# Interface edits in a nanobody directed at a phosphohistidine phosphatase

The starting design was a 121-residue nanobody modelled against a phosphohistidine phosphatase from Gammaproteobacteria, where it lay across a patch of helices, strands and loops.

Target sequence: MRSLLLFRHGKGKSDWDSDAADLERPLKGKGKRAAKRMGRWLAEAGELPDLALSSPALRARDTLRRAHRAGGWECPVAIRDTLYVFDGEDLLTFLQGFDQPVRRLLLTGHQPALGELVALLAGGGRLRFPTAAMARIDLAIDDWAAVRPGCGELRWLVPPRVLA

Starting nanobody: QVQLVESGGGLVQAGGSLRLSCAASGFTFSNHNMYWYRQAPGKEREWVAAIFSESGNTRYADSVKGRFTISRDNAKNTVYLQMNSLKPEDTAVYYCNVDGIFRGGIWDEYWGQGTQVTVSA

The predicted pose of the binder on its target:
């Protein structure tokens, strides 16, 4: 069995004036605080990953950095260019190519890709995935290459507002 | 120790060109995305360009797209910014940046000291 944690970046600045600069759109103060809250909560819940990966977008990597720091996480972190995607099928492809023997993997990324991935893995449905929310999916697989639609069970989805 | 050292700045006439270099050391350069930022006097630091380590893809701020080109040489641990058709608005200190270096349980981001670019009318 493998566990997948999904972490949507915190709230970004709303009036960002540059489409080409989306990669570097920063977090709002609210987004920074939510990232810290979720980082502490994940540690307190005993749900920490063995490896945490982030999209290269500033809002995603800053979200993960703040969560990791605030929660005192000890797991390795890395940035992966291929996580800058907005389609759940692209995330599924990423997972199928992930060949490290990691049991609990966290991905920090974007909507609508995260919600679409949950739906693909859990066998359908629609869900809201608010900024800075986390979800855990347990996967009935022994190898990430075996990840496929319908192989997972959504264990929880927690938005930051329920922790306030 | 992680170090980023920018060079190649200077004074240039509008319409001219400069090539900035950033020599990197103390980490596995080929595994990390590299960035250029700039800061004009009295303004906040702004992103200019990025080059991705895995894909080699490049991204640019709207204000420089078509005029600036970011590139890297992994054999020399160096990232470059070719700046063409320079405008007075490009006057700033230019900074090289790397993020996502994980060492000793700590996620770190590093900046160079910067190199001044001045574009005269």
């Amino acid at each position: 069995m493998r566990s997948l944690l999904l972490f949507r970046h915190g709230k970004g600045k709303s009036d960002w004036d540059s489409d080409a600069a989306d990669l570097e759109r920063p977090l709002k103060g609210k987004g920074k605080r939510a990232a810290k809250r979720m980082g502490r909560w994940l540690a307190e819940a005993g749900e920490l990953p063995d490896l945490a990966l982030s999209s290269p977008a500033l809002r995603a990597r800053d979200t993960l950095r703040r969560a990791h720091r605030a929660g005192g996480w000890e797991c390795p972190v890395a940035i992966r260019d291929t996580l800058y995607v907005f389609d759940g099928e692209d995330l599924l492809t990423f997972l199928q190519g992930f060949d490290q023997p990691v049991r609990r993997l966290l991905l920090t990324g974007h909507q609508p890709a995260l919600g679409e991935l949950v739906a693909l893995l859990a066998g359908g449905g629609r869900l809201r995935f608010p900024t800075a929310a986390m979800a855990r999916i347990d996967l009935a697989i022994d190898d990430w290459a075996a990840v496929r639609p319908g192989c997972g069970e959504l264990r929880w989805l927690v938005p930051p507002r329920v922790l306030a | 120790q992680v170090q980023l050292v920018e060079s190649g700045g200077g004074l240039v006439q509008a319409g001219g060109s400069l090539r900035l270099s950033c020599a990197a050391s103390g980490f596995t350069f080929s595994n990390h995305n590299m960035y250029w930022y700039r800061q004009a006097p009295g303004k906040e630091r702004e992103w200019v360009a990025a080059i991705f380590s895995e894909s080699g893809n490049t991204r640019y701020a709207d204000s420089v797209k078509g005029r600036f080109t970011i590139s890297r040489d992994n054999a020399k641990n160096t990232v470059y910014l070719q700046m063409n058709s320079l405008k007075p608005e490009d006057t700033a200190v230019y900074y090289c940046n790397v993020d996502g270096i994980f060492r000793g349980g700590i996620w770190d981001e590093y900046w160079g000291q910067g190199t001044q670019v001045t574009v005269s009318a």

Numbering runs sequentially along each chain and follows no antibody scheme. The binder's CDR2, together with N33 of CDR1, gathered around target D81, while framework residues Y37 and W47 met target E24. In CDR3, D99 formed salt bridges with target R61 and R65, F102 rested on target C75, P76 and V77, and W107 lay against a helix and a strand of the target.

All structures and binding effects described here were computed and would need confirmation by experiment. Each mutant was built from, and compared with, the best design so far, called the template.

## 1. A50S/S55T

With A50S/S55T, predicted binding went up. In CDR2, A50 had only grazed target L23, whereas the serine hydroxyl hydrogen-bonded to target E24. T55 lost the backbone hydrogen bond from S55 to target D81, and binder D108 gained a salt bridge with target R69. The new polar contacts may have outweighed the loss, although neither edit was tested alone. Both were carried forward.

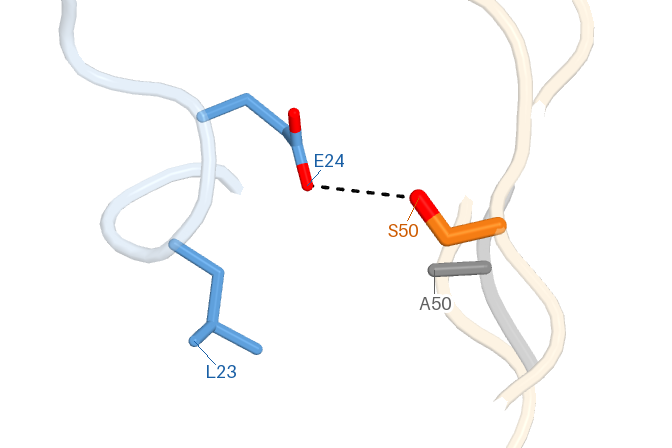
A50S beside target L23 and E24, with the old side chain in gray, the new one in orange and target residues in blue. Dashes in these pictures mark polar contacts in a single prediction; a bond that most other predictions lack is treated as absent in the text.

## 2. Y35R/E54D

With Y35R/E54D, the binder was expected to bind more tightly. Binder E54 had held its negative charge close to target D81. The shorter aspartate avoided that apparent repulsion and hydrogen-bonded to the backbone of target T82 as well as D81, while binder T55 and N57 gained hydrogen bonds to D81.

In CDR1, R35 gave up the tyrosine's contacts with target E24 and R61 and put a like charge near R61. Binder N33 and S50 also lost their hydrogen bonds. The better fit of CDR2 plausibly paid for these costs, but the edits' contributions could not be separated. This mutant became the template.

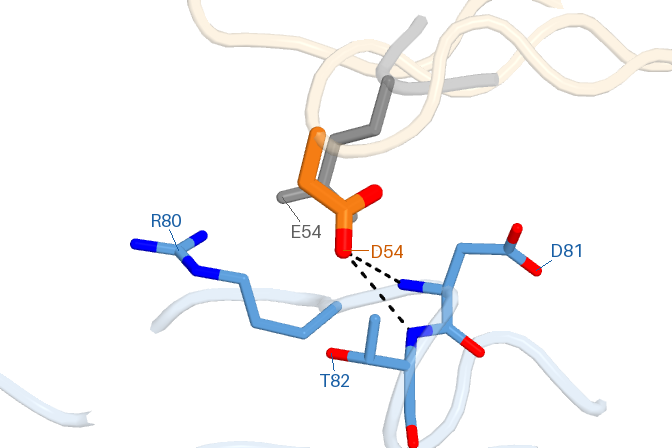
E54D with target R80, D81 and T82.

## 3. F52M

In terms of predicted binding, F52M was neither a clear gain nor a clear loss. Methionine at this CDR2 position kept the packing against target P56 and D81 and also reached target L23, suggesting that nonpolar bulk mattered more than an aromatic ring. The template retained F52.

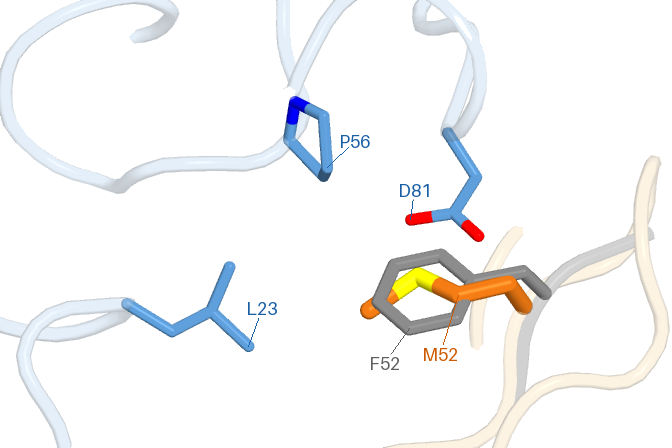
F52M with target L23, P56 and D81.

## 4. F102V

Computed binding rose with F102V. The smaller CDR3 side chain left target C75 and P76, kept V77 and met H68. Binder W107 also settled against target H68 in place of R61, and binder N33 hydrogen-bonded to the backbone of target I79. A compact, branched residue may have let the loop seat better. The edit joined the template.

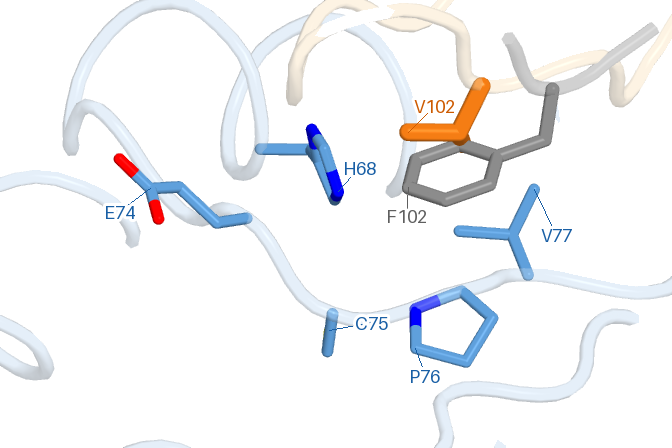
F102V with target H68 and E74 through V77.

## 5. R35Y/V102Y

With R35Y/V102Y, the binder was expected to bind far less tightly. Binder Y35 replaced the like-charge approach to target R61 with packing, and Y102 added packing against target C75 and P76 and hydrogen bonds to the backbone of E74 and C75. These apparently favorable contacts did not explain the decline. Neither edit was kept.

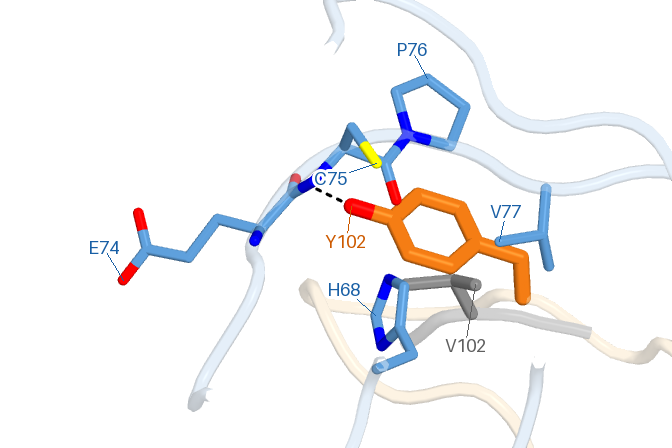
V102Y with target H68 and E74 through V77.

## 6. D54E/G105Q

For modelled binding, D54E/G105Q was a large step backward from the template. Glutamate again crowded the negative charge of target D81 and lost the aspartate's hydrogen bonds to target T82, while binder T55 let go of D81. In CDR3, Q105 packed against target E74, and elsewhere binder R35 gained a salt bridge with target E24. Disruption of CDR2 was a plausible cause, though losing a flexible glycine may also have mattered. The template stood.

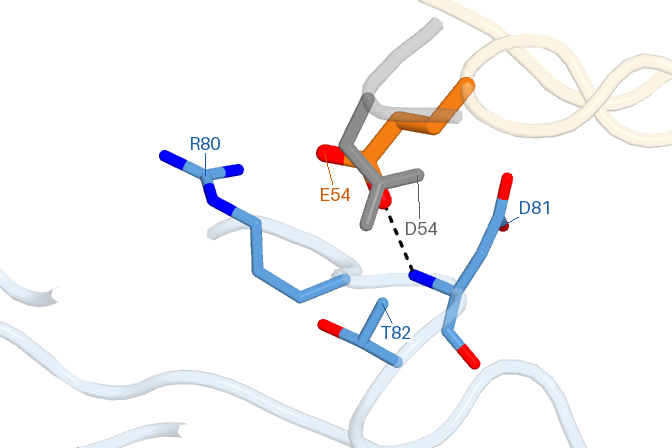
D54E with target R80, D81 and T82.

## 7. N33S/D99G

Predicted binding fell sharply with N33S/D99G. Binder N33 had hydrogen-bonded to the backbone of target I79, while D99 had packed against that residue and paired with target R61. Neither shorter replacement held a stable contact, and the nanobody shifted on the target. Either loss could have loosened it, and both edits were dropped.

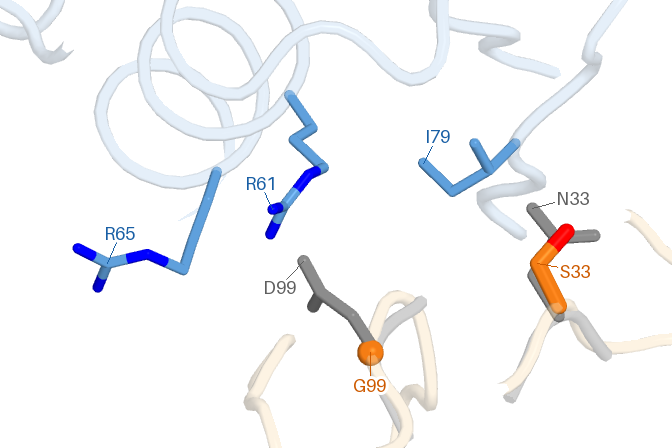
D99G and N33S with target R61, R65 and I79.

## 8. R59M/D99Y

The R59M/D99Y mutant was expected to bind much less tightly. In the template, R59 of CDR2 formed a salt bridge with target D81 and leaned on target Y84, while binder D99 paired with target R61. With both charges removed, the nanobody could not be placed reliably, leaving its new contacts unknown. The mutant was set aside.

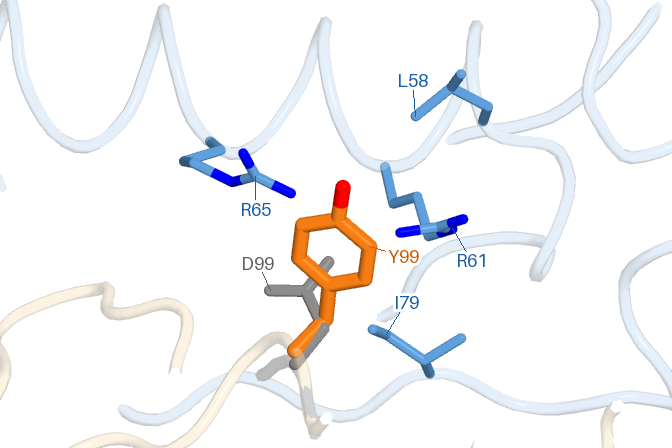
D99Y laid onto the template's pose, with target L58, R61, R65 and I79.

## 9. R59G

In terms of computed binding, R59G was a major setback. Glycine had no side chain to pair with target D81 or cover Y84, and no dependable binding geometry emerged. As a lone edit, it pointed to the arginine as an anchor, and R59 was retained.

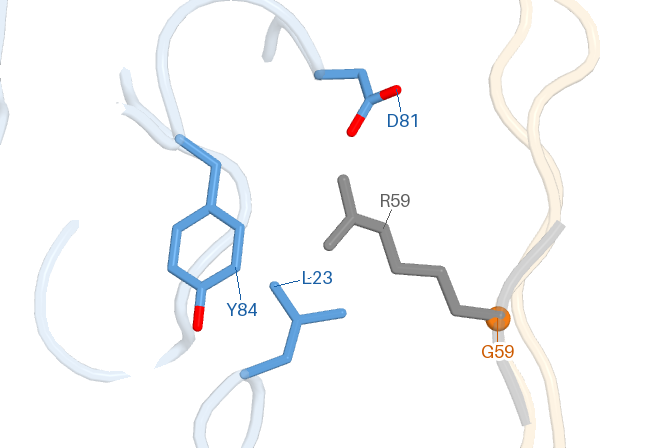
R59G laid onto the template's pose, with target L23, D81 and Y84.

## 10. D54N/D99N

With D54N/D99N, modelled binding dropped steeply. The amides preserved size but removed the charges of binder D54, which had hydrogen-bonded to target D81 and T82, and binder D99, which had paired with target R61. The complex was too uncertain for new contacts to be assigned. At least one carboxylate appeared important, and the template kept both.

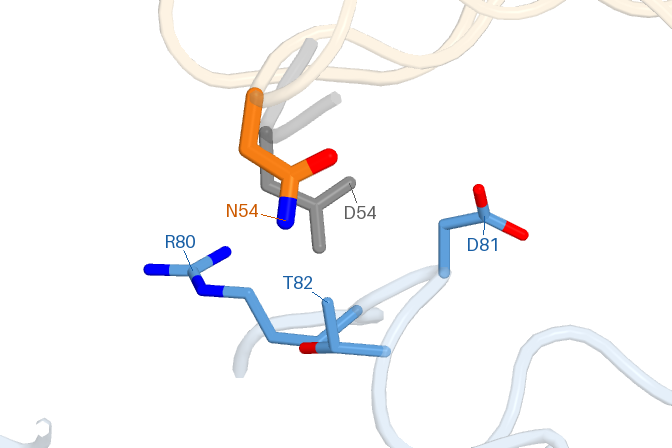
D54N laid onto the template's pose, with target R80, D81 and T82.

## 11. R59Q

With R59Q, the binder was expected to hold far more weakly. Glutamine lay against target L23 instead of engaging D81 and Y84, and binder N33 lost its hydrogen bond to target I79. A long, polar side chain apparently could not stand in for the positively charged arginine. The edit was discarded.

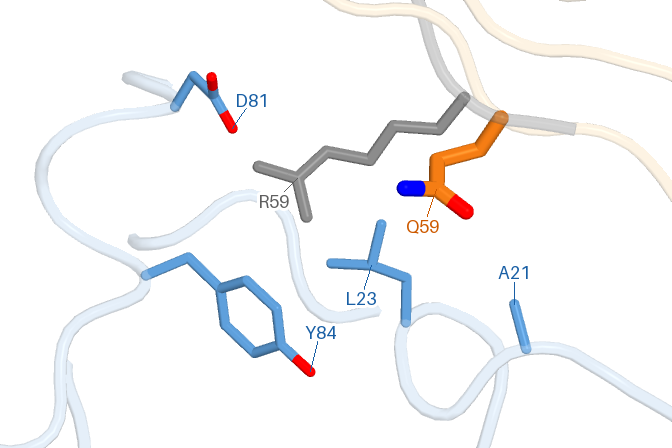
R59Q with target A21, L23, D81 and Y84.

## 12. G100L/E109D

For predicted binding, G100L/E109D was a substantial step backward. In CDR3, G100 had skimmed target V77 and I79, but leucine found no lasting partner. D109 formed a salt bridge with target R65, whereas E109 had scarcely reached target R61. Meanwhile, binder N33 and D54 lost hydrogen bonds to target I79 and T82, respectively, and these indirect losses may have outweighed the new pairing. Neither edit was adopted.

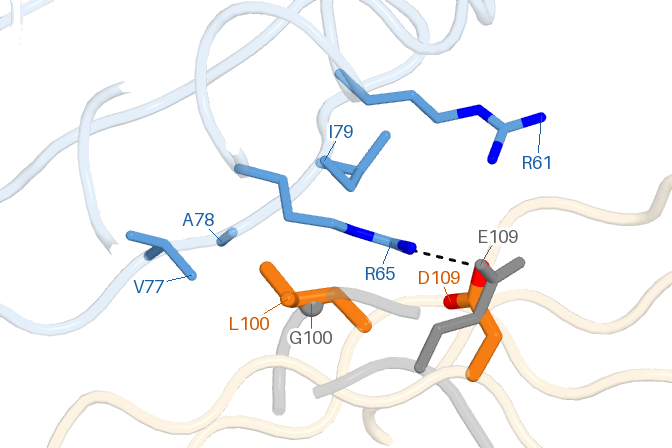
G100L and E109D with target R61, R65, V77, A78 and I79.

## 13. G100Y

Computed binding went down markedly with G100Y. Tyrosine lost the glycine's light touch on target V77 and I79 and made no persistent contact. Binder D54 again lost its bonds to target T82, and binder D99 came away from target I79. Both bulky replacements thus suggested that glycine's small size or backbone freedom helped the rest of the interface settle. G100 stayed.

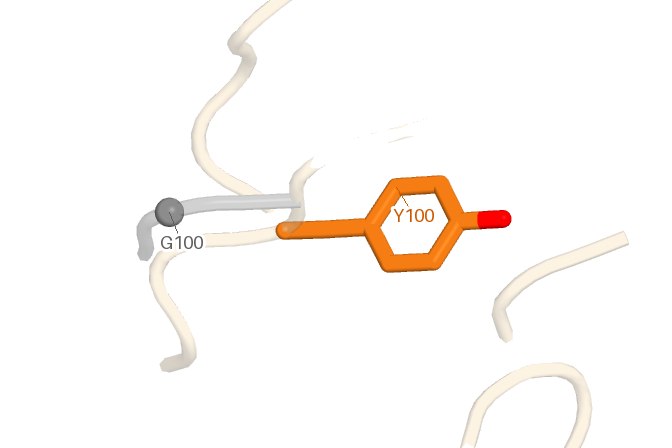
G100Y with the old binder laid onto the new pose and no target residue near enough to be drawn.

## 14. R35I/D54Y

With R35I/D54Y, much weaker binding was expected. Binder I35 removed the like charge near target R61 but made no regular contact. Y54 kept only the packing against target R80, forfeiting the hydrogen bonds to D81 and T82, and binder R59 lost its salt bridge. The ring probably suited this polar site poorly, although the paired edit left the cause uncertain. The template was unchanged.

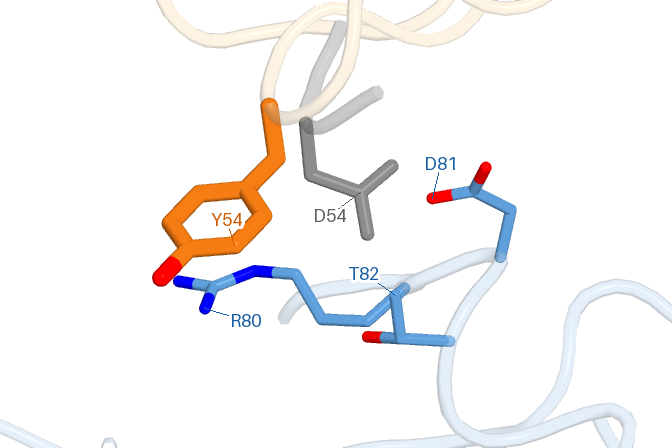
D54Y with target R80, D81 and T82.

## 15. V102P

In terms of modelled binding, V102P was a large loss. Valine had packed against target H68 and V77, whereas proline merely brushed V77. A small nonpolar side chain was apparently insufficient, perhaps because proline also constrained the CDR3 backbone. V102 was retained.

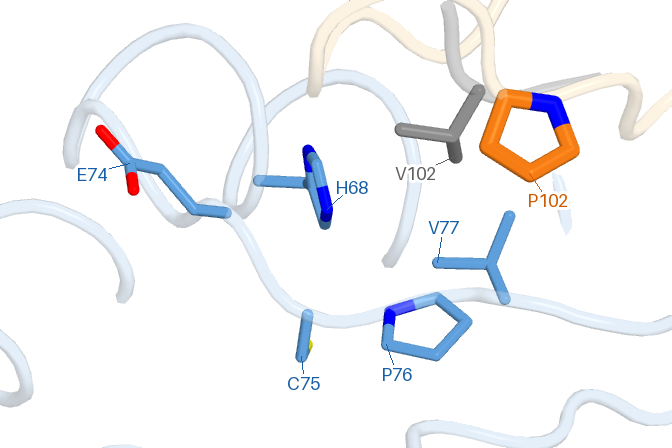
V102P with target H68 and E74 through V77.

## 16. D54N

With D54N alone, predicted binding fell heavily. Asparagine hydrogen-bonded to target D81 but lost the bonds to T82 and the packing against R80 and D81. Binder R59 also disengaged from target D81 and Y84, as did binder N33 from target I79. Since side-chain size hardly changed, the carboxylate itself seemed to organize this network. The edit was not kept.

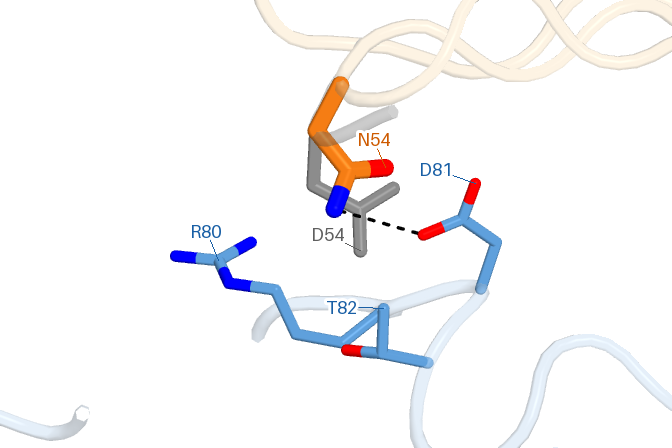
D54N with target R80, D81 and T82.

## The final design and the target's preferences

The best design was mutant 4, which carried Y35R/A50S/E54D/S55T/F102V relative to the start. It was predicted to bind far better than the starting nanobody, with a confidently modelled interface.

Final nanobody: QVQLVESGGGLVQAGGSLRLSCAASGFTFSNHNMRWYRQAPGKEREWVASIFSDTGNTRYADSVKGRFTISRDNAKNTVYLQMNSLKPEDTAVYYCNVDGIVRGGIWDEYWGQGTQVTVSA

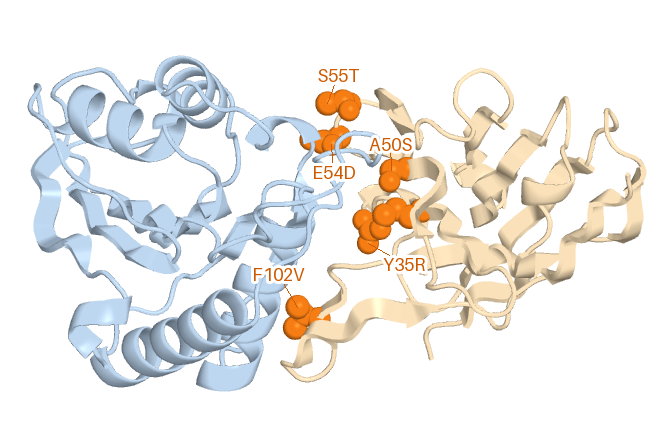
The whole final complex, with the target in pale blue, the binder in pale orange and side chains that differ from the start as orange spheres.

The predictions favored a polar CDR2 built around target D81 and T82, with aspartate at binder position 54 and arginine at 59, supported by T55 and N57. Position 52 accepted either phenylalanine or methionine. The individual value of binder R35, S50 and T55 remained unresolved.

In CDR3, they favored glycine at 100 and a compact valine at 102, which joined W107 against target H68 and V77. Acidic D99 and D108 complemented target R61 and R69, although D99 was changed only alongside other edits, and W107 and D108 were never varied.

The predictions argued against lengthening or neutralizing binder D54, removing the charge of R59 or probably D99, adding bulk at 100, and placing proline at 102. They favored preserving the network around target D81 and T82 over gaining contacts elsewhere at its expense.